The starting design is an antibody Fv whose heavy chain (HC) and light chain (LC) sit against a bacterial SnoaL-like domain-containing protein. All structures and binding outcomes here are computed, not measured.

Target sequence: MTATLEEKNTALVLDALDTLFNRKDYAKAAQFWSGSYVQHSRHVPAGRDGLFGLVRTLGDLRFEYDRVIAKDDFVWVHSRYTSSASPAALIGVDILRIEDGKLVEHWDVLQDEATRGESAGGHPMFGDTFAGER

Starting design: VH: QVQLVQSGAEVKKPGSSVKVSCKASGGNFDDIAINWVRQAPGQGLEWMGGIFAKFDYINYAQKFQGRVTITADKSTSTAYMELSSLRSEDTAVYYCARNELHDKGIRWYFDVWGQGTTVTVSS VL: QSVLTQPPSASGTPGQRVTISCSGSSSFIRRAYVNWYQQLPGTAPKLLIYDNNKRHSGVPDRFSGSKSGTSASLAISGLQSEDEADYYCAAVRNILPGLVFGGGIKLTVL

Computed backbone of the complex, before any changes:
């Protein structure tokens, strides 16, 4: 059975994010990100070099995902980022545009992971358990 | 044994720019980030931004975005902070300070500080 | 206004234990590593405590840090005249930092 465009784009994005954030294989990661990559995140410096520089600087940044939705050339990833440099994770949505099998554009919306005491509804922002209760 | 030595005091007119240098010695410049912190007379400490030169990672405090430029010259192990469109309220001591590098990445506390550079902005 | 709030001054006498506070919202304090700096008159700041409660190399055992609820604290036991200085808390809350200093607190040793 032939994978759809959205299935191919989903697999590409998840492999790219894991390669960069978790495996930290920057040579391989450079094959996923376009040289003309455009970054809209508030905190990430411009271009592919800005993104890779941020990840190198933080050193032990890790990425996890939960829900993923793809439509046309966009992939939306429900993401969790952790680093020993901070006691709290960031939770949010990464939005990636794919063109010709490359990551060409990115947006995000991120916020601090809520504890149980901070949750108005009593449900975690990511996964099945609150941070600090695992 | 890392030391940070800053350039000398400056007297400037409103509307001009100042560029302060911070030379690192006694360590590997590629393993540190250099940050800039200022202190107006009788006031507290205020972080302005920082640079990790090895990866050209630069982060500016929102208040100074657009007026401050932080750069580094790896060949001389020197970081620079340039503040433009100076006003009298920019009169302050400007410190450079380094983040301690950890084997898992940068940590956000300043374990070595320069001696400070006094910048006076007056007509 | 500063995310981290410190009283403007504190005082103590030699030999006493003094606690210096640094306050913020529970959501900020819980999500941050808090650091402490000492600034003697006319000198650059010096790191005392990092990551809430770890002493920097060469800092005497009489300096200790702690964090709970909406506040972080620096405690100085066996207060000495040379401890008269300004003390700043500082924090970075998340992985994508904006570094914040408290307003500083002047400690007077009487």
């Amino acid at each position: 059975m032939t994978a759809t465009l959205e299935e191919k784009n989903t697999a590409l994005v998840l492999d790219a994010l894991d390669t960069l954030f978790n495996r930290k294989d920057y040579a391989k990661a450079a094959q996923f990100w376009s040289g003309s990559y455009v970054q809209h995140s508030r905190h990430v410096p411009a271009g592919r070099d800005g993104l890779f520089g941020l990840v190198r600087t933080l050193g032990d940044l890790r990425f996890e995902y939960d829900r993923v939705i793809a439509k046309d050339d966009f992939v939306w990833v429900h993401s969790r980022y952790t680093s020993s440099a901070s006691p709290a994770a960031l939770i949010g949505v990464d939005i990636l545009r794919i063109e010709d099998g490359k990551l060409v554009e990115h947006w995000d919306v991120l916020q601090d992971e809520a504890t149980r005491g901070e949750s108005a509804g009593g449900h975690p922002m990511f996964g099945d358990t609150f941070a600090g209760e695992r | 044994q890392v030391q940070l030595v800053q350039s000398g005091a400056e007297v400037k007119k409103p509307g001009s720019s100042v560029k302060v240098s911070c030379k690192a010695s006694g360590g590997n410049f590629d393993d540190i980030a250099i940050n800039w912190v200022r202190q107006a007379p009788g006031q507290g400490l205020e972080w302005m931004g920082g640079i990790f030169a090895k990866f050209d990672y630069i982060n500016y405090a929102q208040k100074f975005q657009g007026r401050v430029t932080i750069t580094a010259d790896k060949s001389t192990s020197t970081a620079y902070m340039e503040l433009s469109s100076l006003r009298s309220e920019d009169t302050a001591v400007y410190y450079c300070a380094r983040n301690e590098l950890h084997d898992k990445g940068i940590r956000w506390y300043f374990d070595v500080w320069g001696q400070g550079t006094t910048v006076t902005v007056s007509s | 206004q500063s995310v981290l709030t410190q009283p403007p001054s504190a005082s103590g006498t030699p030999g006493q234990r003094v606690t210096i506070s640094c306050s913020g919202s529970s959501s900020f304090i819980r999500r941050a590593y808090v650091n402490w700096y000492q600034q003697l008159p006319g000198t650059a700041p010096k790191l005392l405590i990092y990551d809430n409660n770890k002493r920097h190399s060469g800092v005497p055992d009489r300096f200790s840090g702690s964090k709970s609820g909406t506040s972080a604290s620096l405690a100085i036991s066996g207060l000495q005249s040379e401890d008269e200085a300004d003390y700043y808390c500082a924090a970075v809350r998340n992985i994508l930092p904006g570094l914040v200093f408290g307003g500083g607190i002047k400690l007077t040793v009487l």

Numbering runs sequentially along each chain, following no antibody scheme. HC Phe52, Phe55, Tyr57 and Ile106 gather around target Thr57, on a helix. LC Tyr33 lies along a target loop, LC Ile95 and Leu96 meet target Leu90 on a strand, and LC Arg30, Arg31 and Arg93 form salt bridges across target Asp112 and Glu118. This design serves as the template until a variant improves on it.

## LC Val92Pro

LC Val92 has no steady contact with the target. Would proline make the binder better? Probably not; it looks far worse. No reliable pose emerges, and lost contacts cannot explain the result. Proline may distort the backbone of CDR-L3.

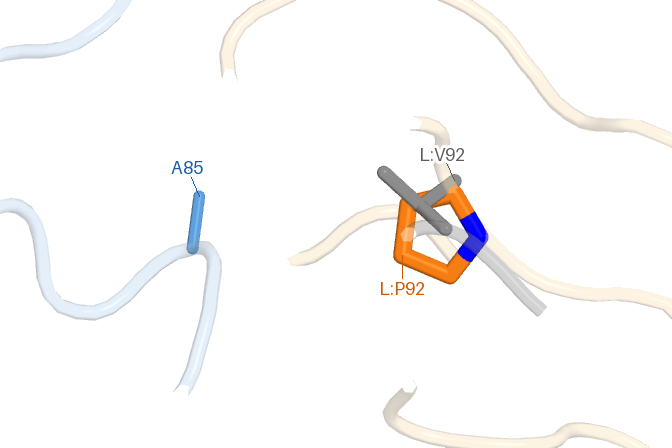
LC Val92Pro, with the old side chain gray, the new one orange and target Ala85 blue. Here and below, any dashes link polar atoms that lie close in one sampled model; the text counts only contacts that most of the models share.

## LC Arg93Ala

LC Arg93 forms a salt bridge with target Asp112. Is binding enhanced by alanine here? No, it is predicted to be greatly diminished. The binder can no longer be placed with confidence, probably because a methyl group cannot replace the charge pairing.

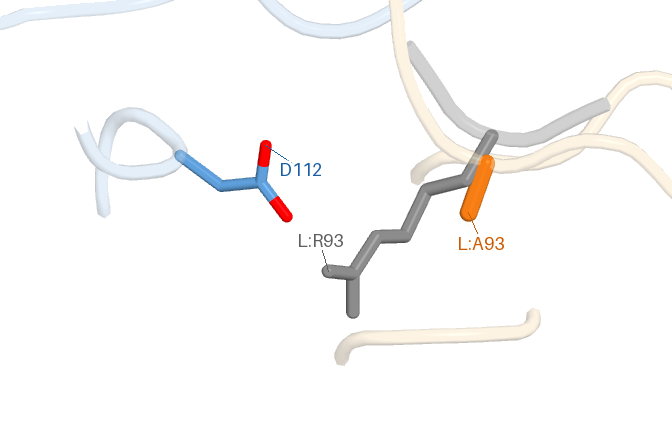
LC Arg93Ala beside target Asp112.

## HC Gly105Tyr

HC Gly105 only grazes target Thr57, Leu58 and Gly59. Does tyrosine favor or disfavor binding? In the prediction, it disfavors binding. The pose becomes uncertain; perhaps the ring is too bulky to fit against this target loop.

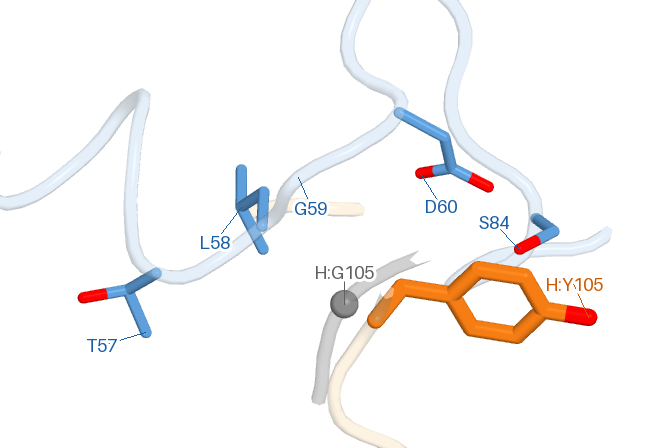
HC Gly105Tyr with target Thr57 through Asp60 and Ser84.

## LC Tyr33Pro

LC Tyr33 rests on target Ala85, Ser86 and Pro87. With proline, is binding increased, decreased or unchanged? Predicted binding is sharply decreased, and no dependable pose is found. Proline removes a broad packing surface and restricts the backbone, and either could be responsible.

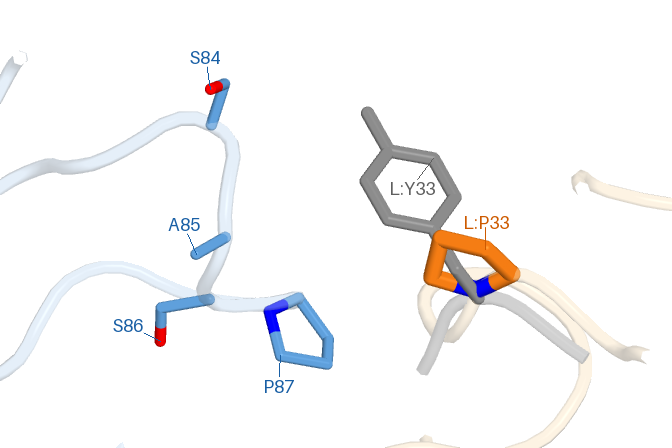
LC Tyr33Pro with the target loop from Ser84 to Pro87.

## HC Phe52Met

HC Phe52 packs against target Thr57. Is binding gained or reduced with methionine? Computed binding is much reduced, leaving the pose unresolved. Methionine is also hydrophobic, which suggests that the flat, rigid shape of the ring matters.

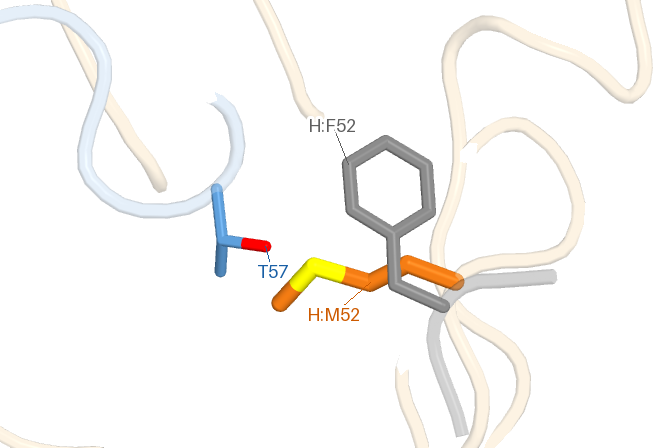
HC Phe52Met beside target Thr57.

## HC Phe55Thr

HC Phe55 leans on target Arg56 and Thr57. Would threonine make the binder better? Probably not; it looks about the same, and the template keeps phenylalanine. Threonine still meets target Arg56 and forms a hydrogen bond to Thr57, which may make up for its smaller surface.

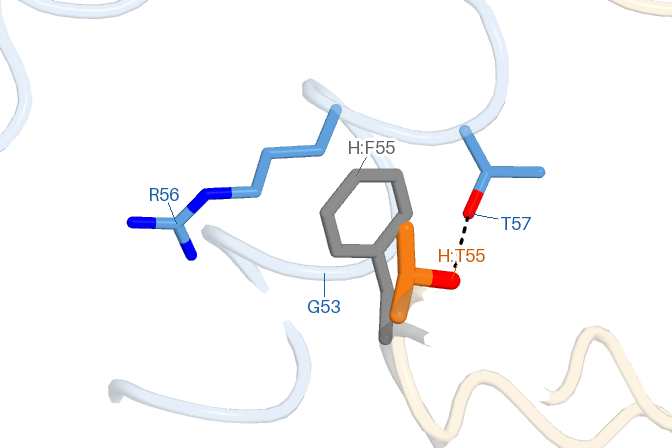
HC Phe55Thr with target Gly53, Arg56 and Thr57.

## LC Tyr33Lys

Lysine now replaces the LC Tyr33 ring that covers target Ala85 through Pro87. Is binding enhanced? No, modelled binding is severely diminished, with no trustworthy pose. Lysine lacks proline's backbone restriction, so the simplest reading of both variants is that this uncharged stretch of the target prefers the tyrosine ring.

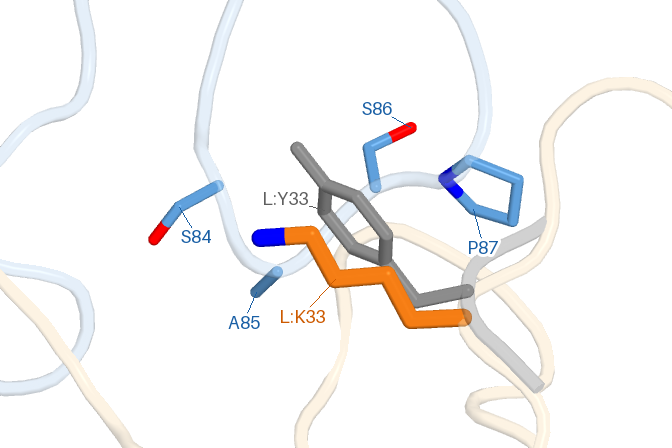
LC Tyr33Lys with target Ser84 through Pro87.

## HC Gly105Thr

Threonine takes the place of HC Gly105, which brushes target Thr57 through Gly59. Does this favor or disfavor binding? It is predicted to favor binding, and the variant becomes the template.

Threonine packs against target Leu58, Asp60 and Ala85, and hydrogen-bonds to the backbone of Gly59 and Asp60 and to the Asp60 side chain. Nearby, HC Leu101 reaches target Thr57 and HC Lys104 gains a backbone hydrogen bond with target Gly59, while LC Ile95 leaves target Thr82. Tyrosine also carries a hydroxyl, but threonine holds its own close to the backbone, where it seems to fit.

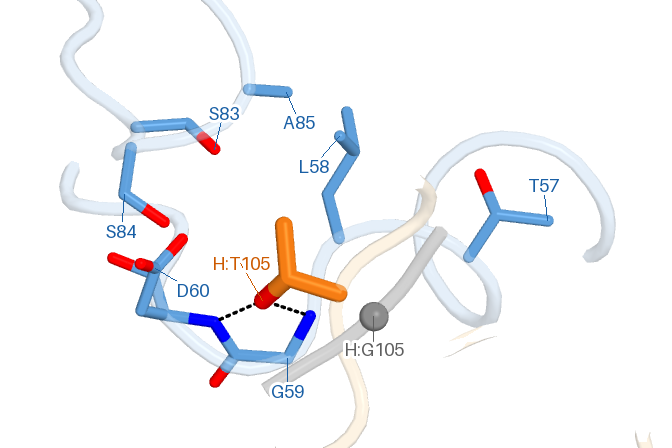
HC Gly105Thr with target Thr57 through Asp60 and Ser83 through Ala85.

## HC Arg107Asn

HC Arg107 hydrogen-bonds to target Ser84. Does asparagine leave binding increased, decreased or unchanged? The prediction is a large decrease, with no settled placement of the binder. Asparagine can form hydrogen bonds too, but may lack the reach or charge needed here.

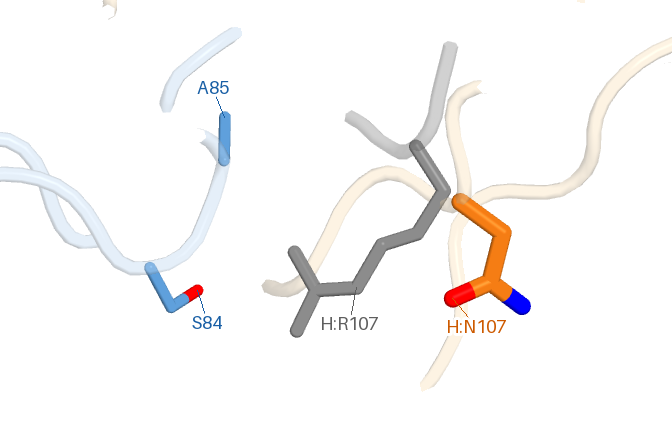
HC Arg107Asn with target Ser84 and Ala85.

## HC Phe55Gly

Glycine removes the HC Phe55 side chain that lies on target Arg56 and Thr57. Is binding gained or reduced? It is expected to be greatly reduced.

Glycine merely skims target Gly53 and Arg56, and HC Leu101 loses target Thr57, although LC Ile95 picks up target Thr82 and Ser86. Since threonine is tolerated on the earlier template, this position appears to need some side chain against the helix, though not necessarily a ring. Glycine may also loosen the loop.

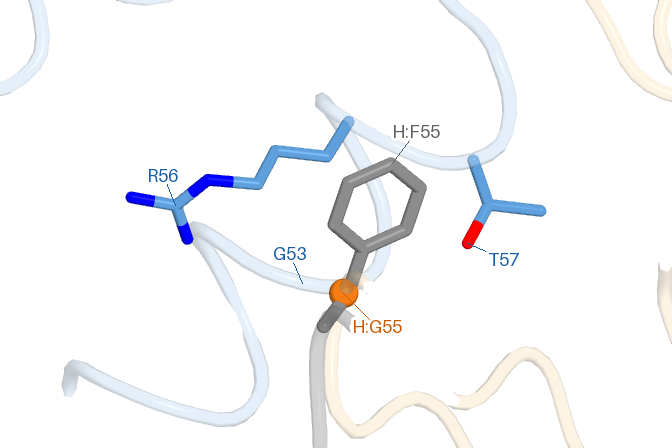
HC Phe55Gly with target Gly53, Arg56 and Thr57.

## LC Leu96Phe

LC Leu96 touches target His43 and Leu90. Would phenylalanine make the binder better? Probably, yes; predicted binding improves, and the change joins HC Gly105Thr in the template.

The ring keeps both contacts and adds target Leu54 and Leu110, while LC Ile95 gives up target Ser83. The larger hydrophobic side chain likely fills this leucine-rich patch more completely.

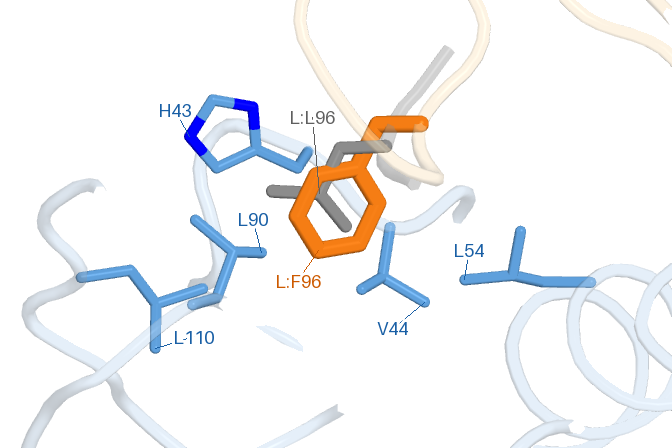
LC Leu96Phe among target His43, Val44, Leu54, Leu90 and Leu110.

## HC Tyr57His

In the template, HC Tyr57 sits against target Pro45, Gly53, Leu54 and Thr57. Is binding enhanced by histidine? No, it is computed to be essentially unaltered, so tyrosine stays. Histidine meets the same residues, suggesting that a smaller ring can do the same packing job.

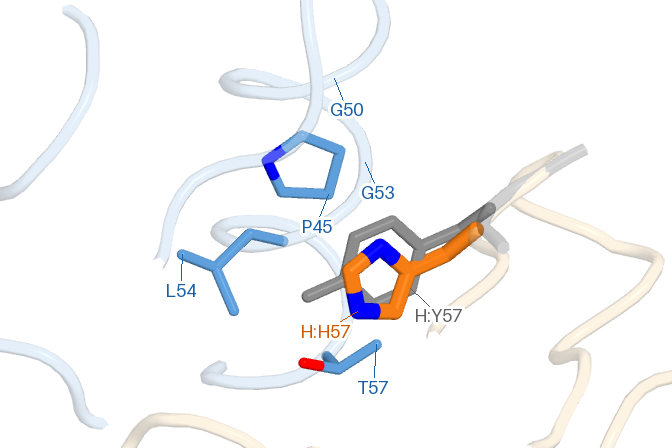
HC Tyr57His with target Pro45, Gly50, Gly53, Leu54 and Thr57.

## LC Ile95Arg

LC Ile95 now contacts target Leu58 and Leu90. Does arginine favor or disfavor binding? It strongly disfavors binding in the model.

Arginine retains only target Leu90. LC Phe96 also loses target Leu90 and Leu110, and LC Tyr33 loses a hydrogen bond to the backbone of target Ser84. A long, charged side chain probably suits this nonpolar surface poorly and unsettles its neighbors.

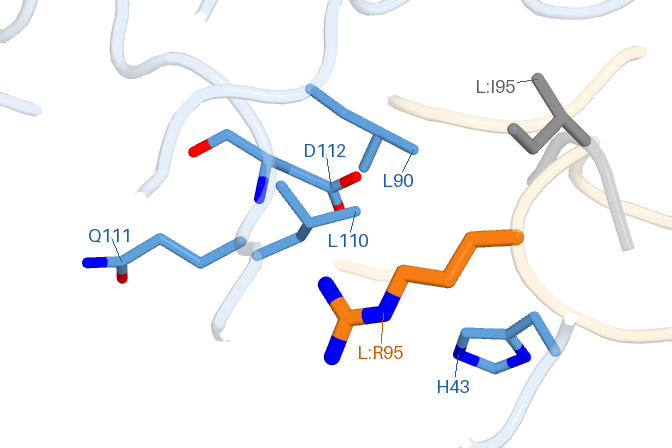
LC Ile95Arg, with the old binder laid onto the new pose, near target His43, Leu90 and Leu110 through Asp112.

## LC Gly98Pro

LC Gly98 makes no consistent contact with the target. With proline, is binding increased, decreased or unchanged? Predicted binding is increased, and the change is carried forward.

Proline makes no consistent contact either, so its effect seems indirect. HC Phe52 regains packing with target Thr57, HC Arg107 packs against target Ser84, and LC Asn94 gains a hydrogen bond to target Ser86. Meanwhile, LC Tyr33 loses its bond to the target Ser84 backbone, LC Ile95 leaves target Leu58, and LC Phe96 leaves target Leu54. This exchange does not clearly explain the gain; proline may stiffen CDR-L3 in a useful shape.

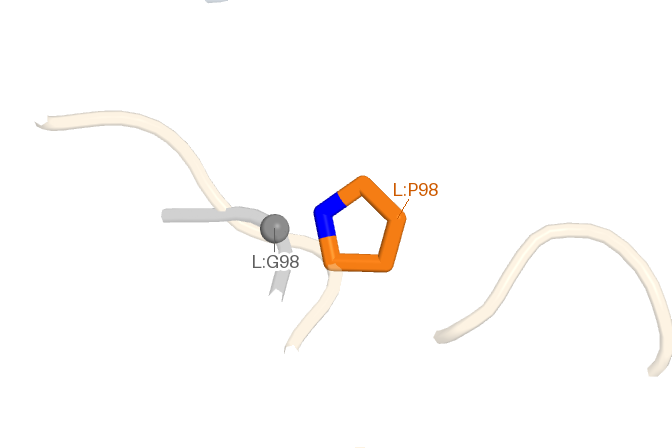
LC Gly98Pro, with no target residue close enough to be drawn.

## What this target wants

The best design combines HC Gly105Thr, LC Leu96Phe and LC Gly98Pro. It is predicted to bind far better than the starting design, and its interface is modelled with confidence.

Final design: VH: QVQLVQSGAEVKKPGSSVKVSCKASGGNFDDIAINWVRQAPGQGLEWMGGIFAKFDYINYAQKFQGRVTITADKSTSTAYMELSSLRSEDTAVYYCARNELHDKTIRWYFDVWGQGTTVTVSS VL: QSVLTQPPSASGTPGQRVTISCSGSSSFIRRAYVNWYQQLPGTAPKLLIYDNNKRHSGVPDRFSGSKSGTSASLAISGLQSEDEADYYCAAVRNIFPPLVFGGGIKLTVL

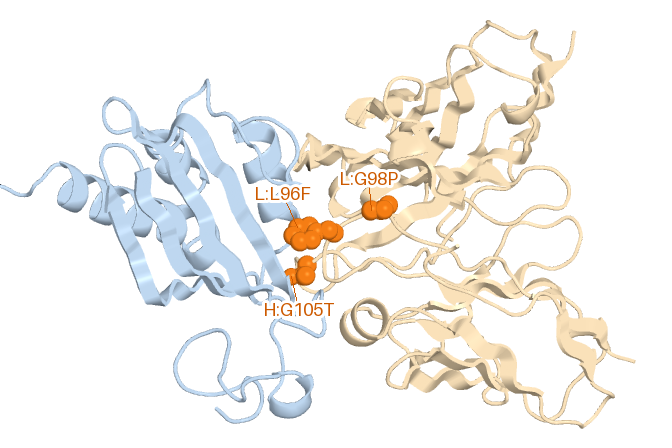
The whole final complex, with the target pale blue, the binder pale orange and the changed side chains as orange spheres.

Around target Thr57, the predictions favor phenylalanine at HC 52, phenylalanine or threonine at HC 55, and tyrosine or histidine at HC 57. The target's loops suit the compact, hydrogen-bonding HC Thr105, the long HC Arg107 and the flat ring of LC Tyr33. The patch around target Leu90 favors hydrophobic LC Ile95 and Phe96, perhaps supported by LC Pro98. Acidic target Asp112 favors the positive charge of LC Arg93; LC Arg30 and Arg31 add salt bridges, though no variant tests them.

The predictions argue against methionine at HC 52, glycine at HC 55, a bulky ring at HC 105, shortening HC Arg107 or LC Arg93, removing the LC Tyr33 ring, and putting arginine at LC 95. Proline depends on its position: it is favored at LC 98 and best avoided at LC 33 and LC 92.